Biochemist: The starting design is a 94-residue minibinder against the exodeoxyribonuclease 7 small subunit. How does it sit?

Target: MSEEEHKEHAPTFEEAMEHLEQIVTKLEENDVPLEKAIDLFQEGMALSKICHDKLESVSKKMDQMISSDGESKPFTLREDDQQ

Starting design: KKKKKIIKELNKKYKKALKKEKKLFKKEEKSFEKAAKKFYKLAKGGSDKDYEIAKSEFNKSFVKFLRKQIKFFRKQFKDRKKIKKLAKKLKKKK

Modelled complex:
């Protein structure tokens, strides 16, 4: 478990997108050593998965809103159980 | 009635596009993992020229993939905002 990940909070969709753009910038600006390029690759893949999951969650909420009149479910992440 | 059906069809289209992109993402992830292994082998015993070419091609391909992903995610977010706005208007009218 990473204490820094706990401190920083799970990224929002916009935060994940910003990090993806930063990864692109790093790969374009500098001649990146092999080990760092692999780290950036792994980080980029993880951030992309987060974005997919968040968009998929929005799709489910939209289907519920459109299909069943008047029923909406709040989306929350469990944040206090990560000790 | 007709507007609600159109919104349902658009949402279904966007869900299908997201599922398709997730499958492509998994394929590309495996492809990049393969390229990373080849890259590592070249660093150990390949020529410096072959190493630099492989490194440049890996970085170019990954940048292109990430830019395509970013564009897709931004479009999905924007389009879903529009549909949500329309769905809210239909609820208020009824």
């Amino acid at each position: 478990m990473s204490e820094e990940e706990h401190k920083e909070h799970a990224p929002t969709f916009e935060e994940a997108m910003e990090h993806l753009e930063q990864i692109v910038t790093k790969l374009e600006e500098n001649d990146v050593p092999l080990e760092k390029a692999i780290d950036l690759f792994q980080e980029g893949m993880a951030l992309s998965k987060i974005c997919h999951d968040k968009l998929e969650s929005v799709s489910k909420k939209m289907d519920q809103m459109i299909s069943s009149d008047g029923e909406s479910k709040p989306f929350t992440l469990r944040e206090d159980d990560q000790q | 009635k007709k507007k609600k059906k159109i919104i349902k069809e658009l949402n279904k289209k966007y869900k299908k596009a997201l599922k398709k992109e997730k499958k492509l993402f998994k394929k590309e992830e495996k492809s990049f993992e393969k390229a990373a292994k080849k890259f590592y082998k070249l660093a150990k015993g390949g020529s410096d020229k072959d190493y630099e070419i492989a490194k440049s091609e890996f970085n170019k391909s990954f940048v292109k993939f990430l830019r395509k992903q970013i564009k897709f995610f931004r479009k999905q977010f924007k389009d879903r905002k529009k549909i949500k706005k329309l769905a809210k208007k239909l609820k208020k009218k009824k």

Structural biologist: Every structure and outcome here is a computed prediction, not a measurement. Two binder helices lie along the helical target. The first runs past target I66, M45 and L34; the second returns past L27, M17 and F13, with salt bridges flanking the hydrophobic contacts. This is our first baseline.

Biochemist: What about K to Q at position 8 and A to G at position 36 of the binder?

Structural biologist: K8 rests against target I66, and A36 grazes I38. Predicted binding is essentially unchanged, so the baseline stays. Q8 still meets target I66, suggesting that contact needs no charge, while G36 has no stable partner.

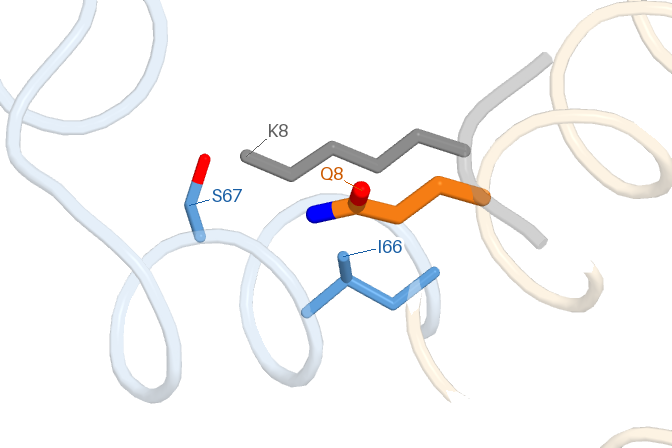
K to Q at position 8, with the old side chain gray, the new one orange, and target I66 and S67 blue. Here and below, any dashes link polar atoms that lie close in one sampled model; the description keeps to bonds found in a majority of the models.

Biochemist: And K to E at position 22 with F to Y at position 25?

Structural biologist: K22 forms a salt bridge with target E56; F25 covers target M45, S48 and K49. The pair is predicted to boost binding and becomes the baseline. E22 meets target H52, while Y25 keeps the ring's contacts and hydrogen-bonds to the M45 backbone. Either substitution could be responsible.

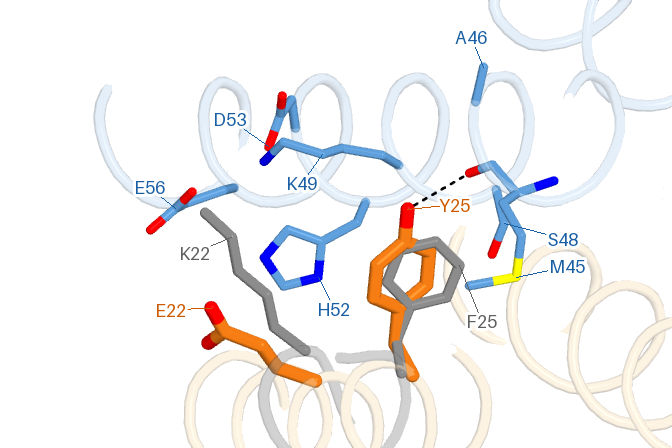
K to E at position 22 and F to Y at position 25, near target M45, K49, H52 and E56.

Biochemist: N to Q at position 11 with F to L at position 62?

Structural biologist: N11 touches target M62 and hydrogen-bonds to D63 and the S59 backbone; F62 contacts target L27, F41, G44 and M45. This design is predicted to boost binding, and both substitutions carry forward. Q11 adds target I66 and a bond to the S59 side chain, while L62 nestles among target L27, A37 and F41. Glutamine's reach or leucine's fit may help.

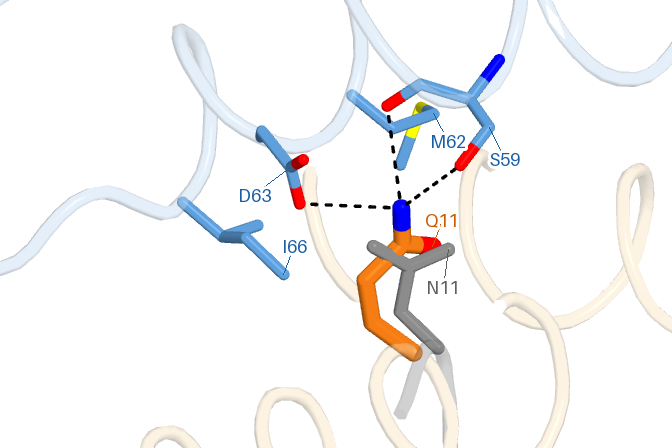
N to Q at position 11, with target S59, M62, D63 and I66.

Biochemist: How about E to L at position 28 and K to R at position 84?

Structural biologist: Binder E28 lies against target F41 and M45, and K84 against M62 and L77. These are predicted to diminish binding sharply, so neither stays. L28 finds no steady partner, and R84 meets target M62 and Q82. Lost coverage of the hydrophobic patch may be the cost.

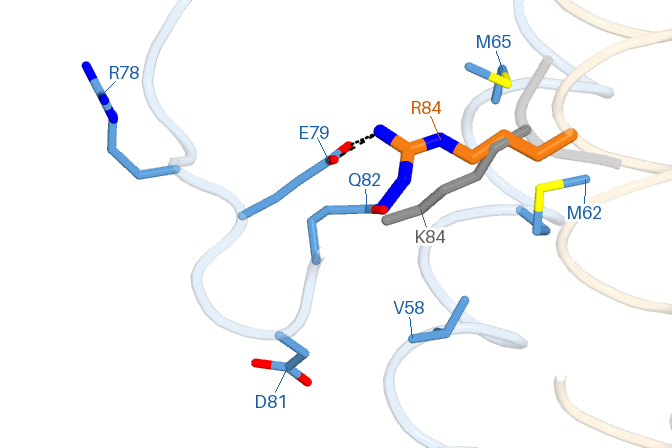
K to R at position 84, near target M62, M65 and Q82.

Biochemist: Take F to H at position 58, Q to I at position 69, I to T at position 70 and K to E at position 88.

Structural biologist: On the target, F58 touches L34 and I38, Q69 hydrogen-bonds to S48, I70 covers M17, L20 and E21, and K88 brushes M65. The combination is predicted to diminish binding greatly. H58 keeps its partners and E88 has none, but I69 cannot make the hydrogen bond and T70 retains only target E21. Those last two losses are plausible causes.

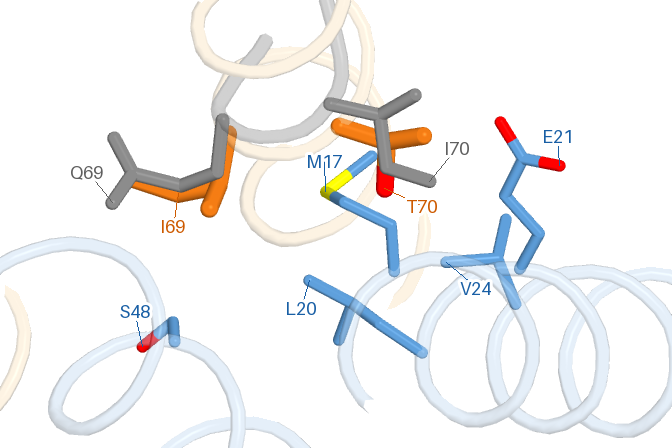
Q to I at position 69 and I to T at position 70, with target M17, L20, E21 and S48.

Biochemist: Y to W at position 25 with K to D at position 91?

Structural biologist: Y25 spans target M45, S48 and K49; K91 skims M65 and S72. Together they are predicted to diminish binding. W25 keeps the backbone bond but loses target S48 and K49, perhaps because the larger ring fits less well. D91 makes no lasting contact.

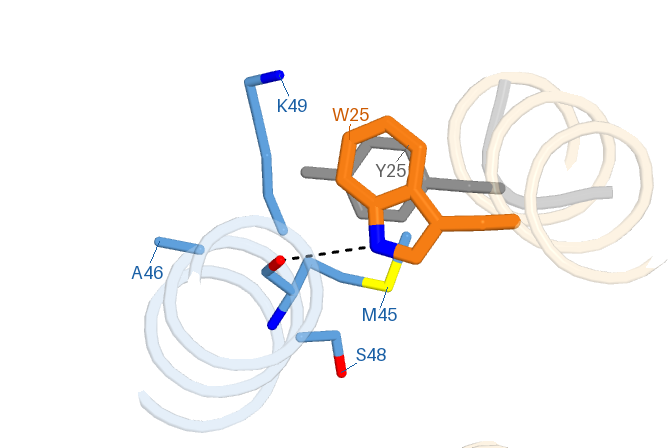
Y to W at position 25, beside target M45, S48 and K49.

Biochemist: What of Y to V at position 14 and R to K at position 67?

Structural biologist: Y14 touches target S59 and hydrogen-bonds to the L55 backbone; R67 meets target V24 and pairs with its E28. Predicted binding diminishes steeply. K67 preserves both interactions, so suspicion falls on the short V14, which loses the hydrogen bond.

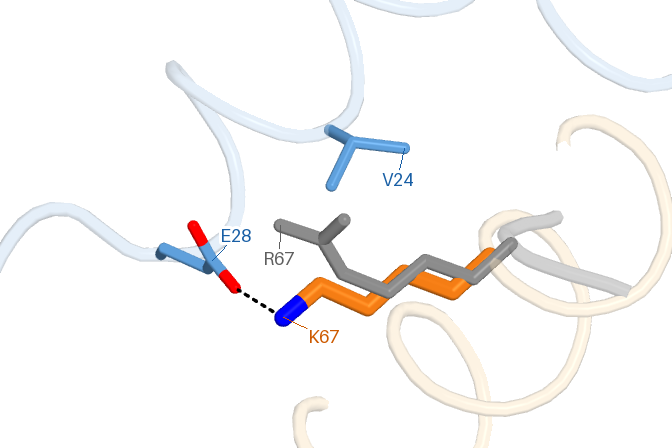
R to K at position 67, with target V24 and E28.

Biochemist: K to M at position 15 and K to L at position 81?

Structural biologist: K15 forms a salt bridge with target D63, while K81 has no regular partner. The design is predicted to diminish binding. L81 stays uninvolved, and neutral M15 moves to target E56 and S59. The missing charge pair probably matters.

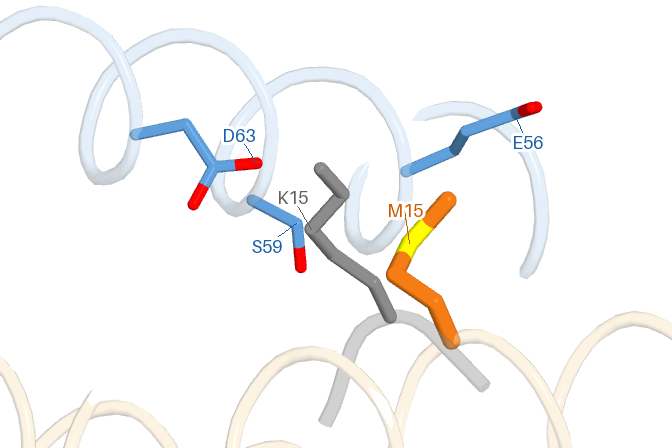
K to M at position 15, near target E56, S59 and D63.

Biochemist: Consider Q to N at position 11, Y to L at position 40, L to F at position 62 and F to I at position 73.

Structural biologist: Q11 bonds to target S59 and D63, Y40 touches E35 and I38, and L62 meets L27, A37 and F41. F73 sits among target F13, M17, S48, C51, H52 and L55. The set is predicted to diminish binding severely. On the target, N11 keeps only D63, L40 only I38 and F62 only F41, while I73 loses S48, H52 and L55. Contact thins at each site, so the blame may be shared.

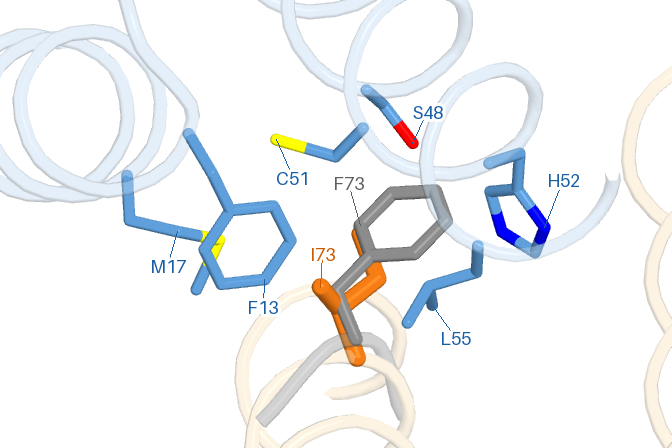
F to I at position 73, among target F13, M17, C51 and H52.

Biochemist: K to Y at position 15 with E to F at position 28?

Structural biologist: Binder K15 pairs with target D63, and binder E28 touches target F41 and M45. These substitutions are predicted to diminish binding. Y15 contacts target S59 instead, and F28 keeps only F41. The rings apparently fail to compensate for the lost interactions.

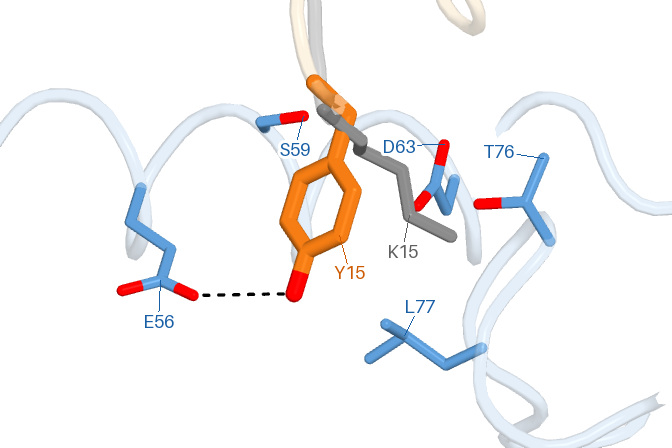
K to Y at position 15, beside target E56, S59 and D63.

Biochemist: And Q to W at position 11, F to S at position 73, Q to V at position 76 and F to G at position 77?

Structural biologist: Q11 bonds to target S59 and D63, F73 fills its pocket, Q76 grazes target L55, and F77 touches F13. Modelled binding diminishes greatly. W11 still bonds to target D63 and V76 settles against L55, but S73 retains only M17 and G77 makes just glancing contact. Removing neighbouring rings likely leaves hydrophobic surface uncovered.

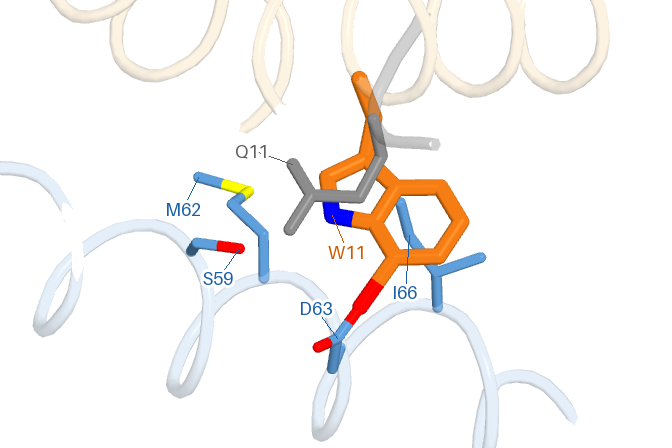
Q to W at position 11, with target S59, M62, D63 and I66.

Biochemist: What about L to R at position 18, N to D at position 59, F to H at position 73 and Q to Y at position 76?

Structural biologist: L18 covers target H52, L55 and E56, beside the pocket holding binder F73. N59 skims target V32 and A37, and Q76 skims L55. This design is predicted to diminish binding sharply. R18 trades its packing for a salt bridge to target E56, H73 hydrogen-bonds to S48, and D59 and Y76 remain marginal. The binder shifts and its Q11 loses its hydrogen bonds, which may outweigh the polar gains.

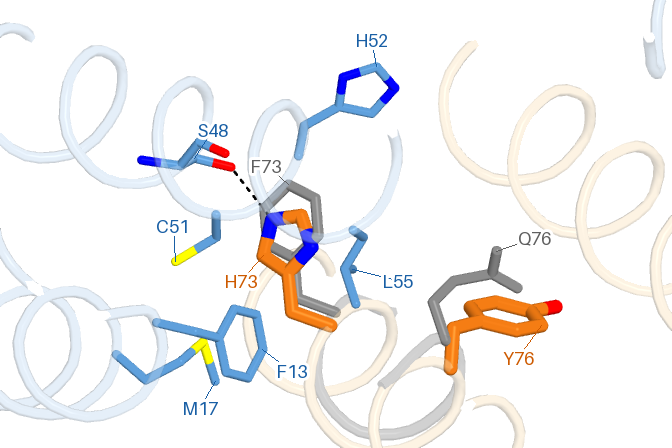
F to H at position 73 and Q to Y at position 76, near target F13, S48, H52 and L55.

Biochemist: K to E at position 55 and K to L at position 91?

Structural biologist: Both touch the target lightly, K55 at V32, P33 and L34, and K91 at M65 and S72. The pair is predicted to diminish binding. E55 bonds to the target's L34 backbone and L91 stays peripheral, while binder Y40 loses target E35 and I38. The contacts offer no clear explanation.

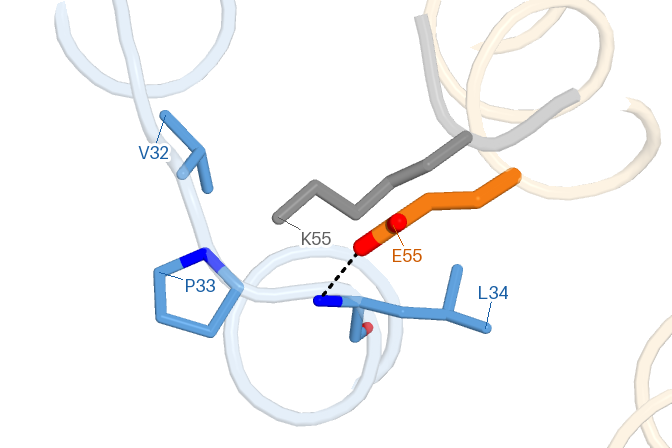
K to E at position 55, beside target V32, P33 and L34.

Biochemist: E to D at position 21 with Y to H at position 25?

Structural biologist: Binder E21 hydrogen-bonds to target H52, and Y25 spans M45, S48 and K49. Binding is predicted to diminish. D21 touches target H52 without that bond, and H25 keeps only M45, backbone bond included. Both replacements may be too short.

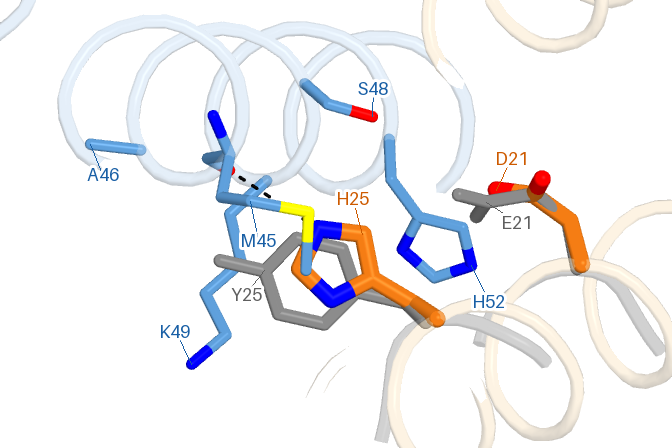
E to D at position 21 and Y to H at position 25, with target M45, S48, K49 and H52.

Biochemist: And L to F at position 18 with Y to E at position 25?

Structural biologist: L18 rests on target H52, L55 and E56, and Y25 on the M45 patch. These are predicted to diminish binding heavily. F18 loses target L55, and E25 merely brushes K49. A carboxylate seems a poor replacement for the ring, although its effect is not isolated.

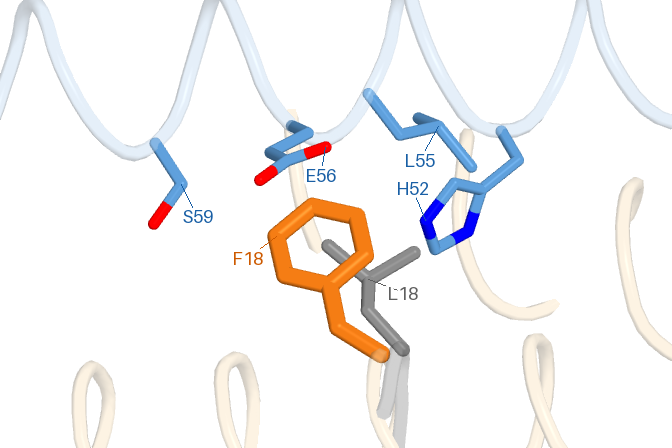
L to F at position 18, near target H52, L55 and E56.

Biochemist: Take K to P at position 1, F to A at position 77, R to Q at position 80 and K to H at position 84.

Structural biologist: K1 has no stable contact. On the target, F77 touches F13, R80 touches V58, and K84 meets M62 and L77. The set is predicted to boost binding and becomes the baseline. P1 remains free, A77 and Q80 keep the same partners, and H84 meets target M62 and M65. Smaller side chains may seat this helix better, but the contacts change too little to say.

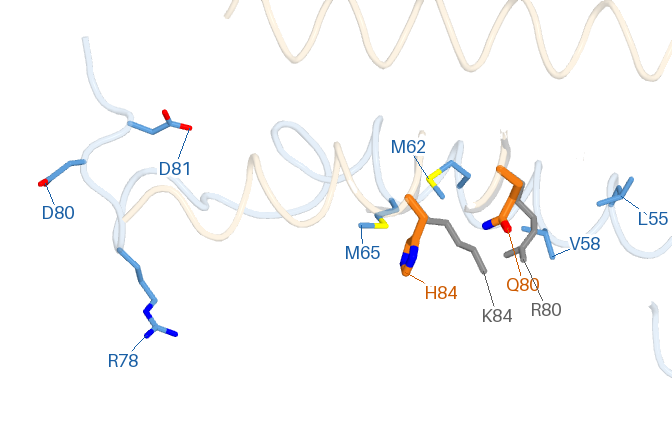
R to Q at position 80 and K to H at position 84, with target V58, M62 and M65.

Biochemist: E to M at position 29 and A to E at position 43?

Structural biologist: Binder E29 leans on target M45, and A43 lacks a steady partner. Predicted binding holds about level, leaving the baseline in place. M29 keeps that contact and E43 only grazes target L34, so apparently little changes.

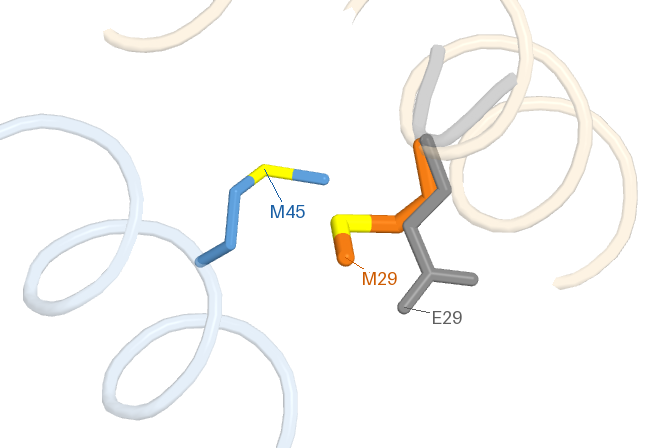
E to M at position 29, beside target M45.

Biochemist: Which design comes out best?

Structural biologist: The one carrying P1, Q11, E22, Y25, L62, A77, Q80 and H84. Together these are predicted to boost binding greatly over the start, with a confidently modelled interface.

Final design: PKKKKIIKELQKKYKKALKKEEKLYKKEEKSFEKAAKKFYKLAKGGSDKDYEIAKSEFNKSLVKFLRKQIKFFRKQAKDQKKIHKLAKKLKKKK

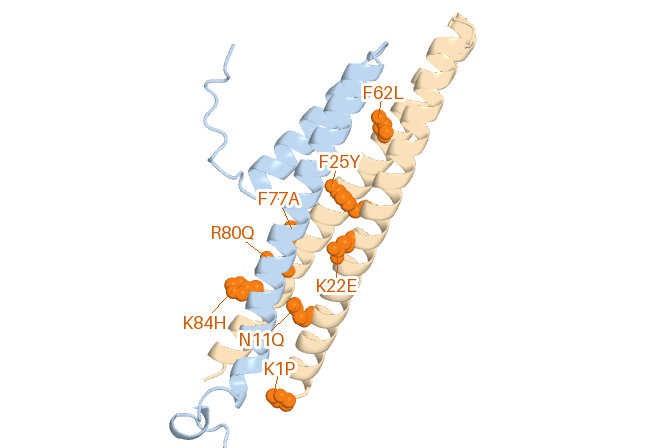
The final complex, with the target pale blue, the binder pale orange and side chains that differ from the start as orange spheres.

Biochemist: So what does this target want from a binder?

Structural biologist: The substitutions come in groups, so individual preferences are inferences. The predictions favor a hydrophobic core: F73 in the target pocket around F13, M17 and C51, L18 against target L55, and L62 beside target L27 and F41. At binder position 25 they favor tyrosine, which combines broad packing with a backbone hydrogen bond.

Around that core, they favor polar side chains with enough reach: Q11 to target S59 and D63, Y14 to the target's L55 backbone, positive K15 to target D63, and Q69 to target S48. Binder E28 also appears worth keeping, while positions 77, 80 and 84 accept alanine, glutamine and histidine. Designs fare worse in the predictions when they shrink F73, replace Y25, or exchange those polar anchors for hydrophobic side chains.